# Designing a nanobody against a Wallemia Pru domain

The surface covered by the nanobody in this study was a patch of strands and loops on a Pru domain-containing protein from Wallemia. The strands carried mostly hydrophobic side chains, while the loops mixed acidic, small polar and aromatic ones.

Target sequence: MSLVVLRAGRGFRVGESQRVEFMPDKGQIEVDVQDGLARFCWRTRATASLEEELMLFPHDSKLERVHEEPTGRTFKLTFESSQAVHFFYLQSERSDVYKDKLVDTVNAIINDPENAASLPKLPTEASIRENSAQPQSMETD

Starting nanobody: QLQLVESGGGLVQAGGSMRLSCAASRNVIFPFVGWHRQAPGKQRELVAKIIGSRITYADSVKGRFTISRDNTKNTVYLQMNSLKVEDTAVYYCAAVDARTNRLYWGQGTQVTVSS

The predicted pose of the binder on its target:
């Protein structure tokens, strides 16, 4: 059973530029614990197709808000060892307080997976209004 | 894209031994490699994993199975000794690509242990 579920789309960096393009696909982020590690998944909502399955290591991976994106709904998942970055855009209404709690919750799961089930629960997606408005692209840094 | 291909499965009598191999399509560093298995009507379960230099085994296989890897051949192994009928399952290789942290799965190899 997933510890975190939220509606989100994906962004992709264009080549080696600082430009990120957001795809219009409606998706869902799911975070759970597998094999003693946080597992971060992205699944399409139309077909339930699992398109991304990332294993997150303590003190290597972190979720962060992308503060230069003006809607406040963009997040990045970064990896120190590889310098990899994955971009996500929330597709539901969320308060700024919730967005910080989401970051703290996911990072707590990453750094202490064995105790992740004891974390405070976040609101279900069924209780959150859909917001599919998103930018087509952004510049990072 | 990383591809994982398992081989070495088949039929073996209880008490016997078998070695599974998992060949990776690229020469990459794997911060995680593991073997899982799925018996008929059961959920897929971890058998053995390597995270960094740390090796972990499921309790049901400790002392009988050994996971190892050969980075020069991009291959992960599972040596299975003292096999039991309960070890009958499809065995799956899993690995994380260090460049993207993506988890990849092989298509599985059948191991059948007869009494």
């Amino acid at each position: 059973m997933s510890l975190v579920v939220l509606r989100a789309g994906r962004g992709f960096r264009v080549g080696e530029s600082q430009r990120v393009e957001f795809m219009p696909d409606k998706g869902q982020i799911e975070v759970d614990v597998q094999d003693g590690l946080a597992r971060f998944c992205w699944r399409t909502r139309a077909t339930a197709s699992l398109e991304e399955e990332l294993m997150l290591f303590p003190h290597d991976s972190k979720l962060e808000r992308v503060h230069e994106e003006p809607t406040g709904r963009t997040f990045k998942l970064t990896f120190e060892s590889s310098q990899a970055v994955h971009f996500f855009y929330l597709q539901s209404e969320r308060s700024d307080v919730y967005k910080d709690k989401l970051v703290d919750t996911v990072n707590a799961i990453i750094n202490d997976p064995e105790n992740a089930a004891s974390l405070p629960k976040l609101p279900t997606e069924a209780s959150i209004r859909e917001n599919s408005a998103q930018p087509q692209s952004m510049e990072t840094d | 894209q990383l591809q994982l291909v398992e081989s070495g499965g088949g039929l073996v009598q209880a008490g016997g031994s078998m070695r599974l191999s998992c060949a990776a399509s690229r020469n990459v560093i794997f911060p995680f490699v593991g073997w899982h298995r799925q018996a008929p009507g059961k959920q897929r379960e971890l058998v053995a994993k390597i995270i960094g230099s740390r090796i972990t085994y499921a309790d049901s296989v400790k002392g009988r199975f050994t996971i190892s890897r050969d980075n020069t051949k991009n291959t992960v192994y599972l040596q299975m000794n003292s096999l039991k009928v309960e070890d009958t399952a499809v065995y799956y290789c899993a690995a994380v690509d260090a460049r993207t942290n993506r988890l990849y799965w092989g298509q599985g190899t059948q191991v059948t242990v007869s009494s």

The patch comprised target L37, E53, L54, M55 and F79 in the strands, and D35, G36, F57, P58, H59, D60, S81 and S82 in the loops. Numbering is sequential along each chain and follows no antibody scheme. Every structure and effect came from computational prediction, and none was confirmed by experiment.

Each variant was compared with its parent, the best design up to that point. The first parent, the starting nanobody, could not be placed reliably on the target.

## The binder's three CDR loops

The CDR3 mutation D97L was predicted to be damaging. It exchanged a charge for a hydrophobic group, but neither design had a dependable pose, so contacts could not explain the result.

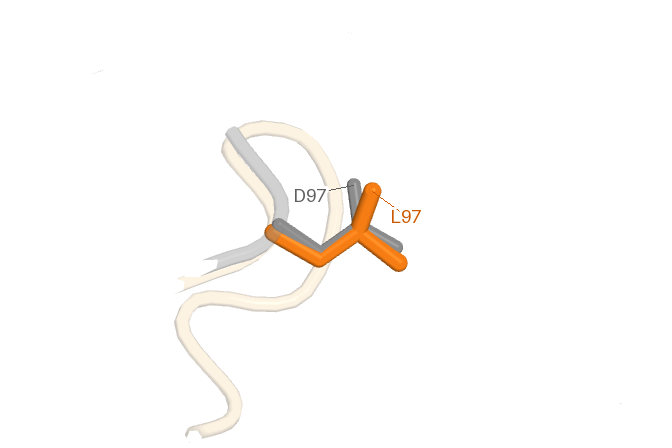
D97L, with the old binder laid onto the new pose, the old side chain gray and the new one orange; target residues, blue in other close-ups, are too distant to be drawn. Throughout, dashed lines are the polar contacts of just the one model drawn; the text follows the consensus of the predictions, so the two can differ.

Combining F32M in CDR1 with R99E and N101M in CDR3 had a negative predicted effect. The placement remained uncertain, and no single mutation could be blamed.

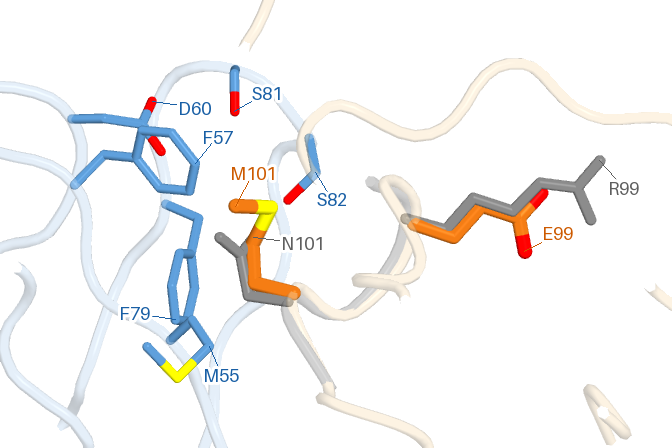
N101M and R99E, shown with target M55, F57, D60, F79, S81 and S82.

I51R, in CDR2, was predicted to be tolerated, with no clear gain. The binder still lacked a reliable position, and the mutation was not kept.

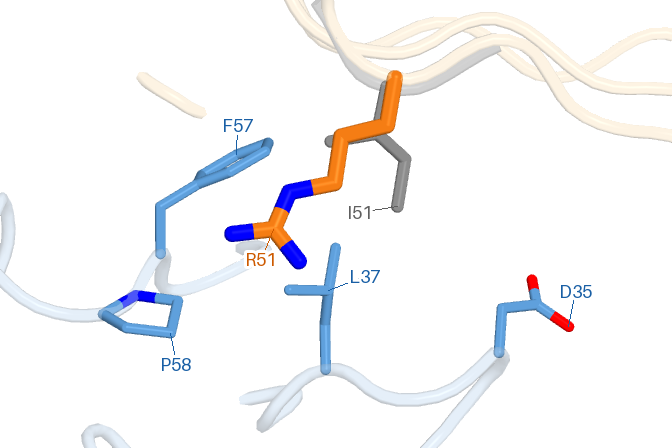
I51R, shown with target D35, L37, F57 and P58.

N101R, in CDR3, was predicted to stabilize the complex greatly, and this variant became the parent. A well-defined pose emerged, in which R101 lay against target L54, F57 and F79 and formed a salt bridge with D60. It also made hydrogen bonds to target S61, S81 and the M55 backbone, including a main-chain pairing with M55. Arginine probably suited the site because its long stem could cover hydrophobic residues while its charged tip reached polar ones, a span that asparagine lacks.

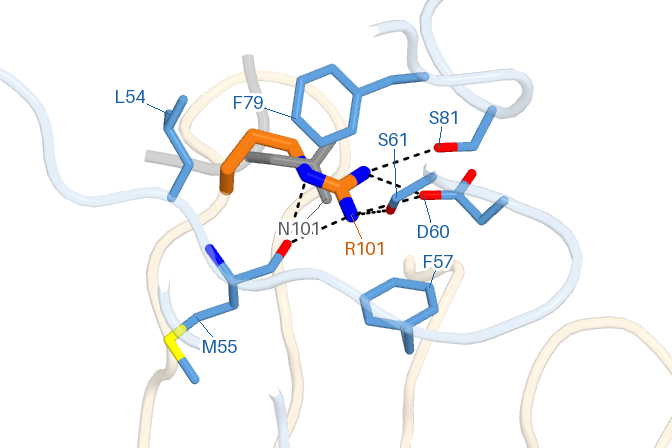
N101R among target L54, M55, F57, D60, S61, F79 and S81.

## Around target F57, D60 and S81

With I29T in CDR1 and R101M in CDR3, the modelled interaction got weaker. Binder I29 had only grazed target S81, and T29 made no lasting contact. M101 retained the main-chain bond to target M55 and rested on F57 and F79, but the salt bridge and serine hydrogen bonds disappeared and the pose shifted. Losing the charged tip was the likelier cause, although the mutations were not separated.

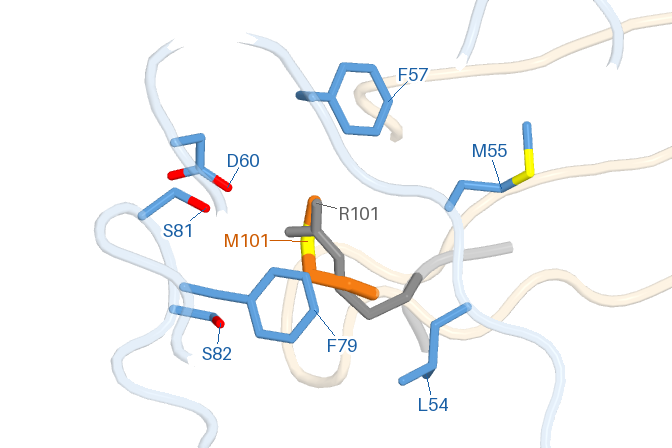
R101M among target L54, M55, F57, D60, F79, S81 and S82.

P31I in CDR1 and R54L in CDR2 were together predicted to be advantageous, and both were carried forward. Binder P31 had contacted target F57 and S81, whereas I31 contacted F57 and D60. Binder position 54 gave up its hydrogen bond and packing with target H59. Elsewhere, binder H36 gained a hydrogen bond to the target D35 backbone, and binder L103 moved from D35 to L37. Better hydrophobic packing may have outweighed the loss at H59, but neither mutation could be credited alone.

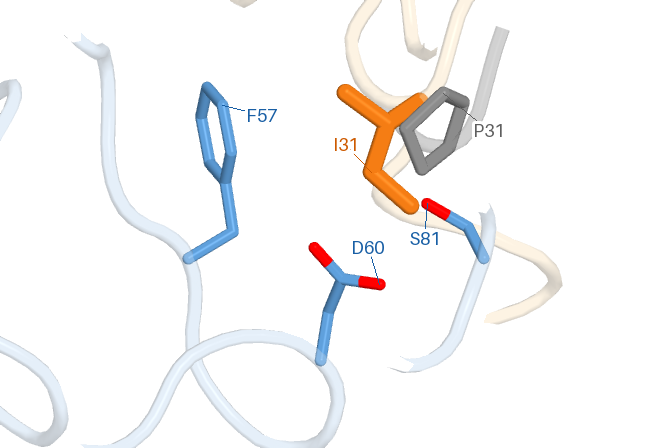
P31I beside target F57, D60 and S81.

The predicted effect of A98R in CDR3 was neutral, and the parent was retained. Alanine had brushed target S81 and S82, while arginine settled against S81. It formed no salt bridge or hydrogen bond there, which may explain why the larger side chain added so little.

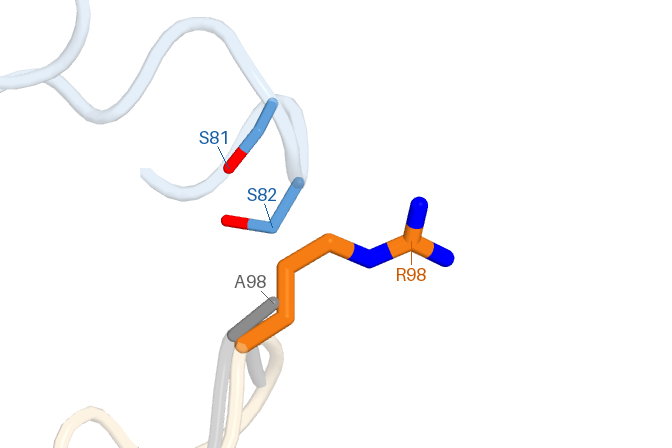
A98R beside target S81 and S82.

Pairing A98R with R101N was predicted to destabilize the complex. R98 only skimmed the target serines. N101 kept backbone hydrogen bonding with target M55 and contact with F79, but lost L54, D60 and S81 as the pose shifted. Since A98R alone had been neutral, the short, uncharged asparagine was probably responsible.

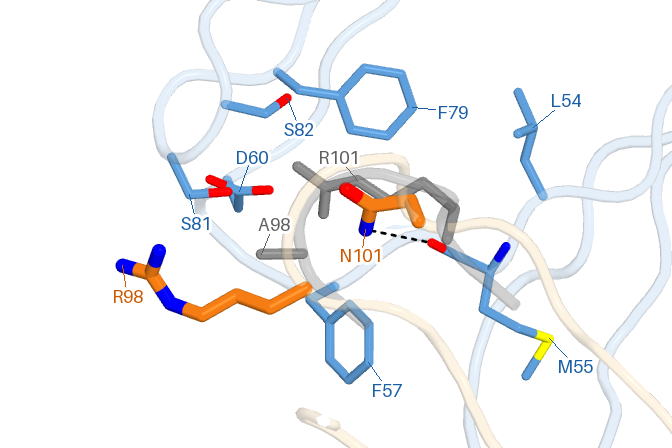
R101N and A98R, with target L54, M55, F57, D60, F79, S81 and S82.

## Target L37, M55 and the neighboring loops

A variant carrying I31L and F32T in CDR1 and L103I in CDR3 was expected to be a much weaker binder. In the parent, I31 had covered target F57 and D60, F32 had spanned L37 and F57, and L103 had rested on L37 and M55. The variant had no trustworthy pose. Removing an aromatic ring and altering the branching of two aliphatic side chains may have spoiled their collective fit.

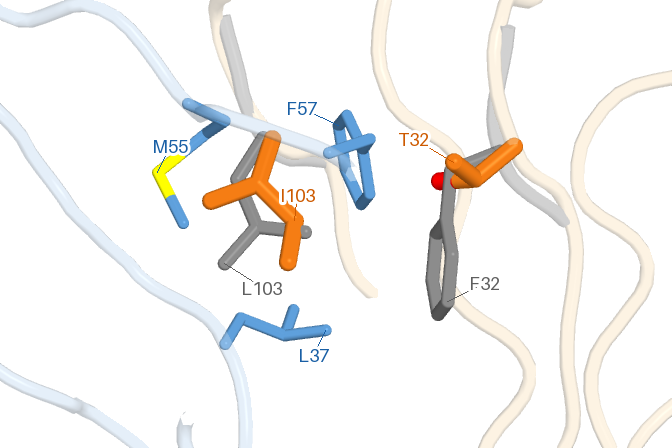
L103I and F32T laid onto the parent's pose, with target L37, M55 and F57.

T56S in CDR2, with A98R and R99E in CDR3, made the modelled interaction stronger, and all three entered the parent. Position 56 had no persistent target contact before or after, R98 leaned on target S81, and E99 grazed S82 as R99 had. Binder R101 gained a hydrogen bond to S82, suggesting a small adjustment of the loop. A98R had not helped alone, so the benefit presumably required at least one of its companions.

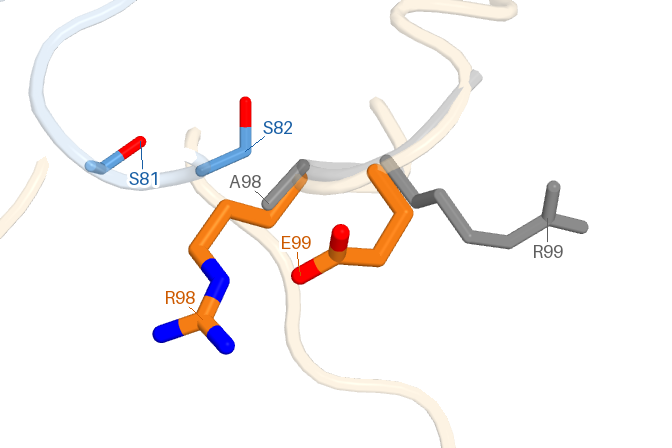
A98R and R99E beside target S81 and S82.

For I51F in CDR2 with T100L in CDR3, the predicted effect was negative. F51 kept isoleucine's contact with target F57 and extended to D60, while binder I31 lost its own contact with D60. Position 100 stayed at the fringe of target E53 and L54. The bulkier ring may have crowded I31, though a cost from T100L could not be excluded.

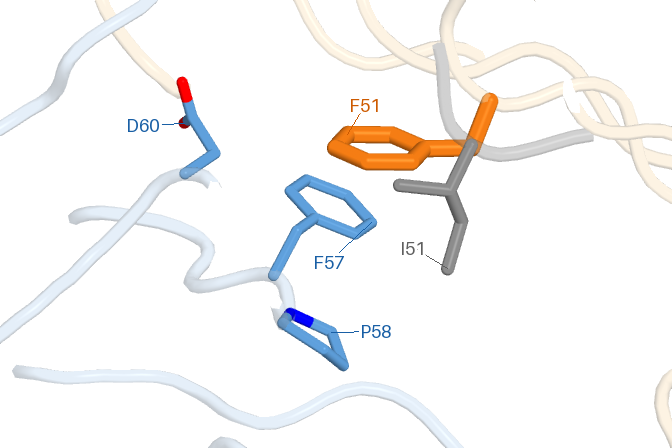
I51F beside target F57, P58 and D60.

## CDR3 along the target strands

R98K and R101K together were predicted to be severely damaging. K98 made only glancing contact with the target serines. K101 preserved the D60 salt bridge and the bonds to target M55 and S81, but lost L54 and S82 and leaned onto F57. The pose shifted, and binder F32 left target F57. Positive charge alone thus appeared insufficient, perhaps because lysine lacks arginine's flat guanidinium group and its spread of hydrogen-bond donors.

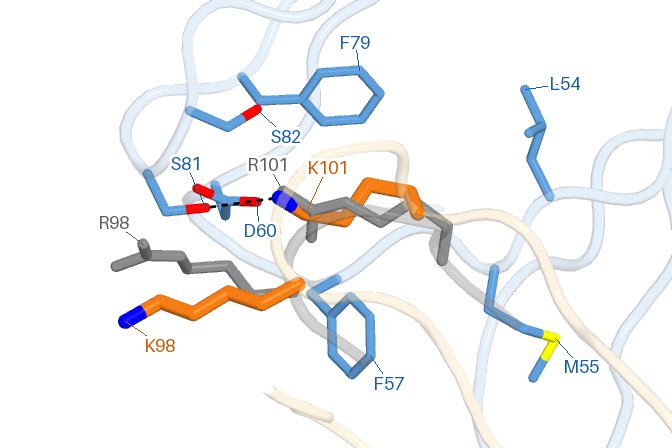
R101K and R98K, with target L54, M55, F57, D60, F79, S81 and S82.

Changing the same positions by R98L and R101I made the modelled interaction far weaker. No reliable pose remained. Neither side chain could supply a salt bridge or hydrogen bond, so the loss of R101's links to target D60, S81 and S82 was a plausible cause.

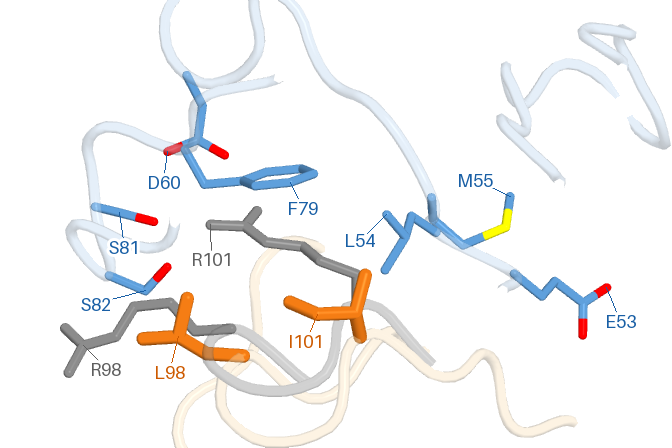
R101I and R98L laid onto the parent's pose, with target L54, M55, D60, F79, S81 and S82.

V96K and L103F, both in CDR3, were predicted to destabilize the complex greatly. V96 had sat on target M55 and F57, and L103 on L37 and M55, but the variant could not be placed with confidence. A charge on this hydrophobic surface, an oversized ring, or both may have disrupted the packing.

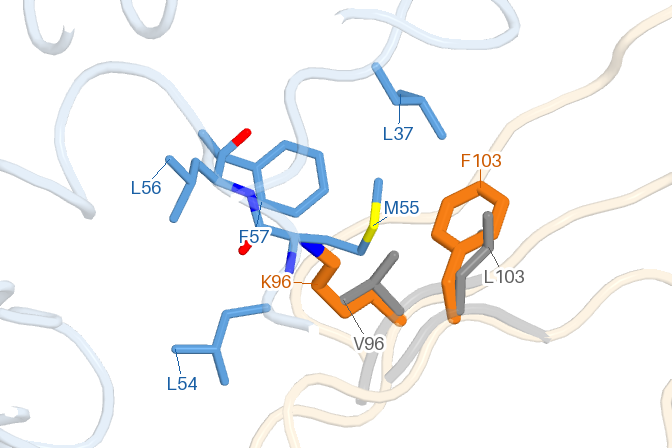
L103F and V96K laid onto the parent's pose, with target L37, L54, M55, L56 and F57.

## CDR2 and the target loop from F57 to D60

The CDR2 mutations I51V and L54T were predicted to be tolerated but offered no advantage, so the parent stood. Valine maintained the contact with target F57, and binder position 54 lost only a marginal contact with H59. A smaller aliphatic group seemed sufficient at position 51.

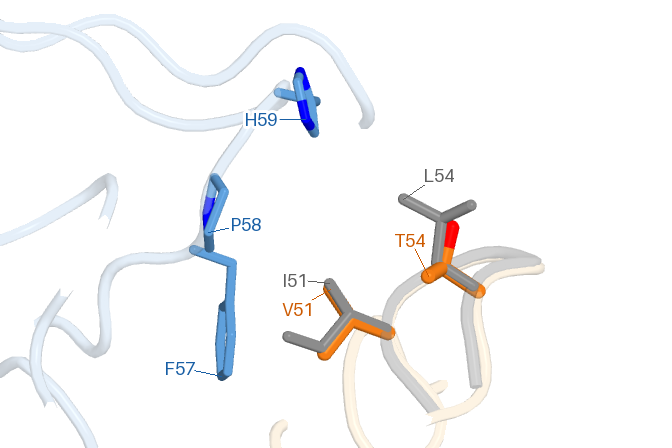
I51V and L54T beside target F57, P58 and H59.

F32M, L54R and R101Q, one in each CDR, had a strongly negative predicted effect. The binder adopted a different pose, with M32 on target F12 and M23, R54 against T47 and salt-bridged to E51, and Q101 hydrogen-bonded to H86. Removing both F32 and R101 probably left too little to hold it at the former site.

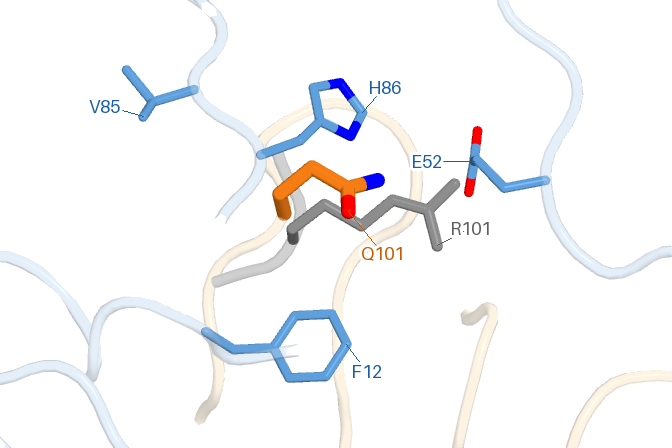
R101Q, with the old binder laid onto the new pose and target F12, E52, V85 and H86 drawn.

With I51R in CDR2 and R98N and T100S in CDR3, the nanobody was expected to be a far weaker binder. Its placement again became uncertain. T100 had been peripheral and position 98 had accepted alanine, so suspicion fell on the long, charged residue replacing I51 against target F57. The earlier tolerance of I51R had come in a design with no defined interface to lose.

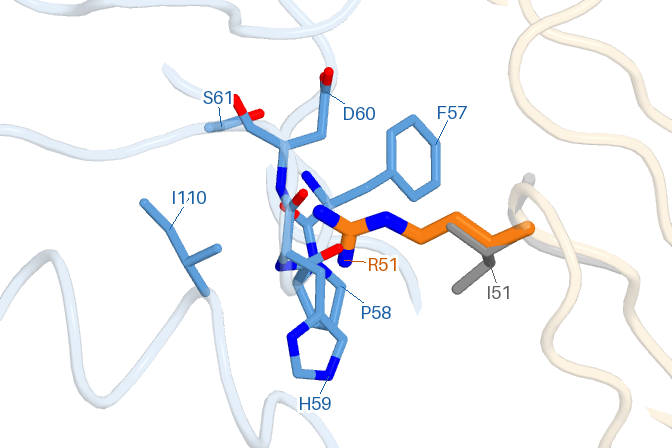
I51R laid onto the parent's pose, with target F57, P58, H59, D60, S61 and I110.

## The assembled interface

The best design carried P31I, R54L, T56S, A98R, R99E and N101R. It had a confidently modelled interface and was expected to be a much stronger binder than the starting nanobody.

Final sequence: QLQLVESGGGLVQAGGSMRLSCAASRNVIFIFVGWHRQAPGKQRELVAKIIGSLISYADSVKGRFTISRDNTKNTVYLQMNSLKVEDTAVYYCAAVDRETRRLYWGQGTQVTVSS

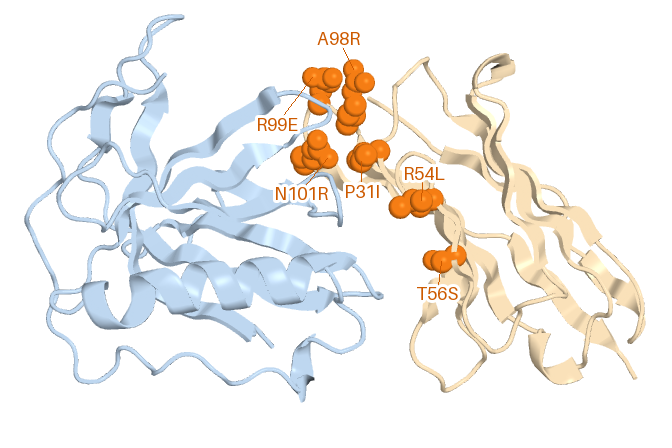
The final complex, with the target pale blue, the binder pale orange and side chains that differ from the start as orange spheres.

Above all, the predictions favored arginine at binder position 101, where it combined packing on target L54 and F79, backbone pairing with M55, a salt bridge to D60 and hydrogen bonds to S81 and S82. Around it they favored a hydrophobic face, with binder I31, F32, V96, L103 and isoleucine or valine at 51 covering target L37, M55 and F57. The binder's framework residues H36, R44 and W105 met target D35 through a backbone hydrogen bond, a salt bridge and packing, respectively, although none was varied. Binder positions 54 and 98 appeared more permissive.

The predictions disfavored every variant that replaced R101, even with lysine. They also disfavored variants that added charge or aromatic bulk to the established hydrophobic face, or removed the F32 ring. Because those changes came with other mutations, the case against each individual one remained an inference.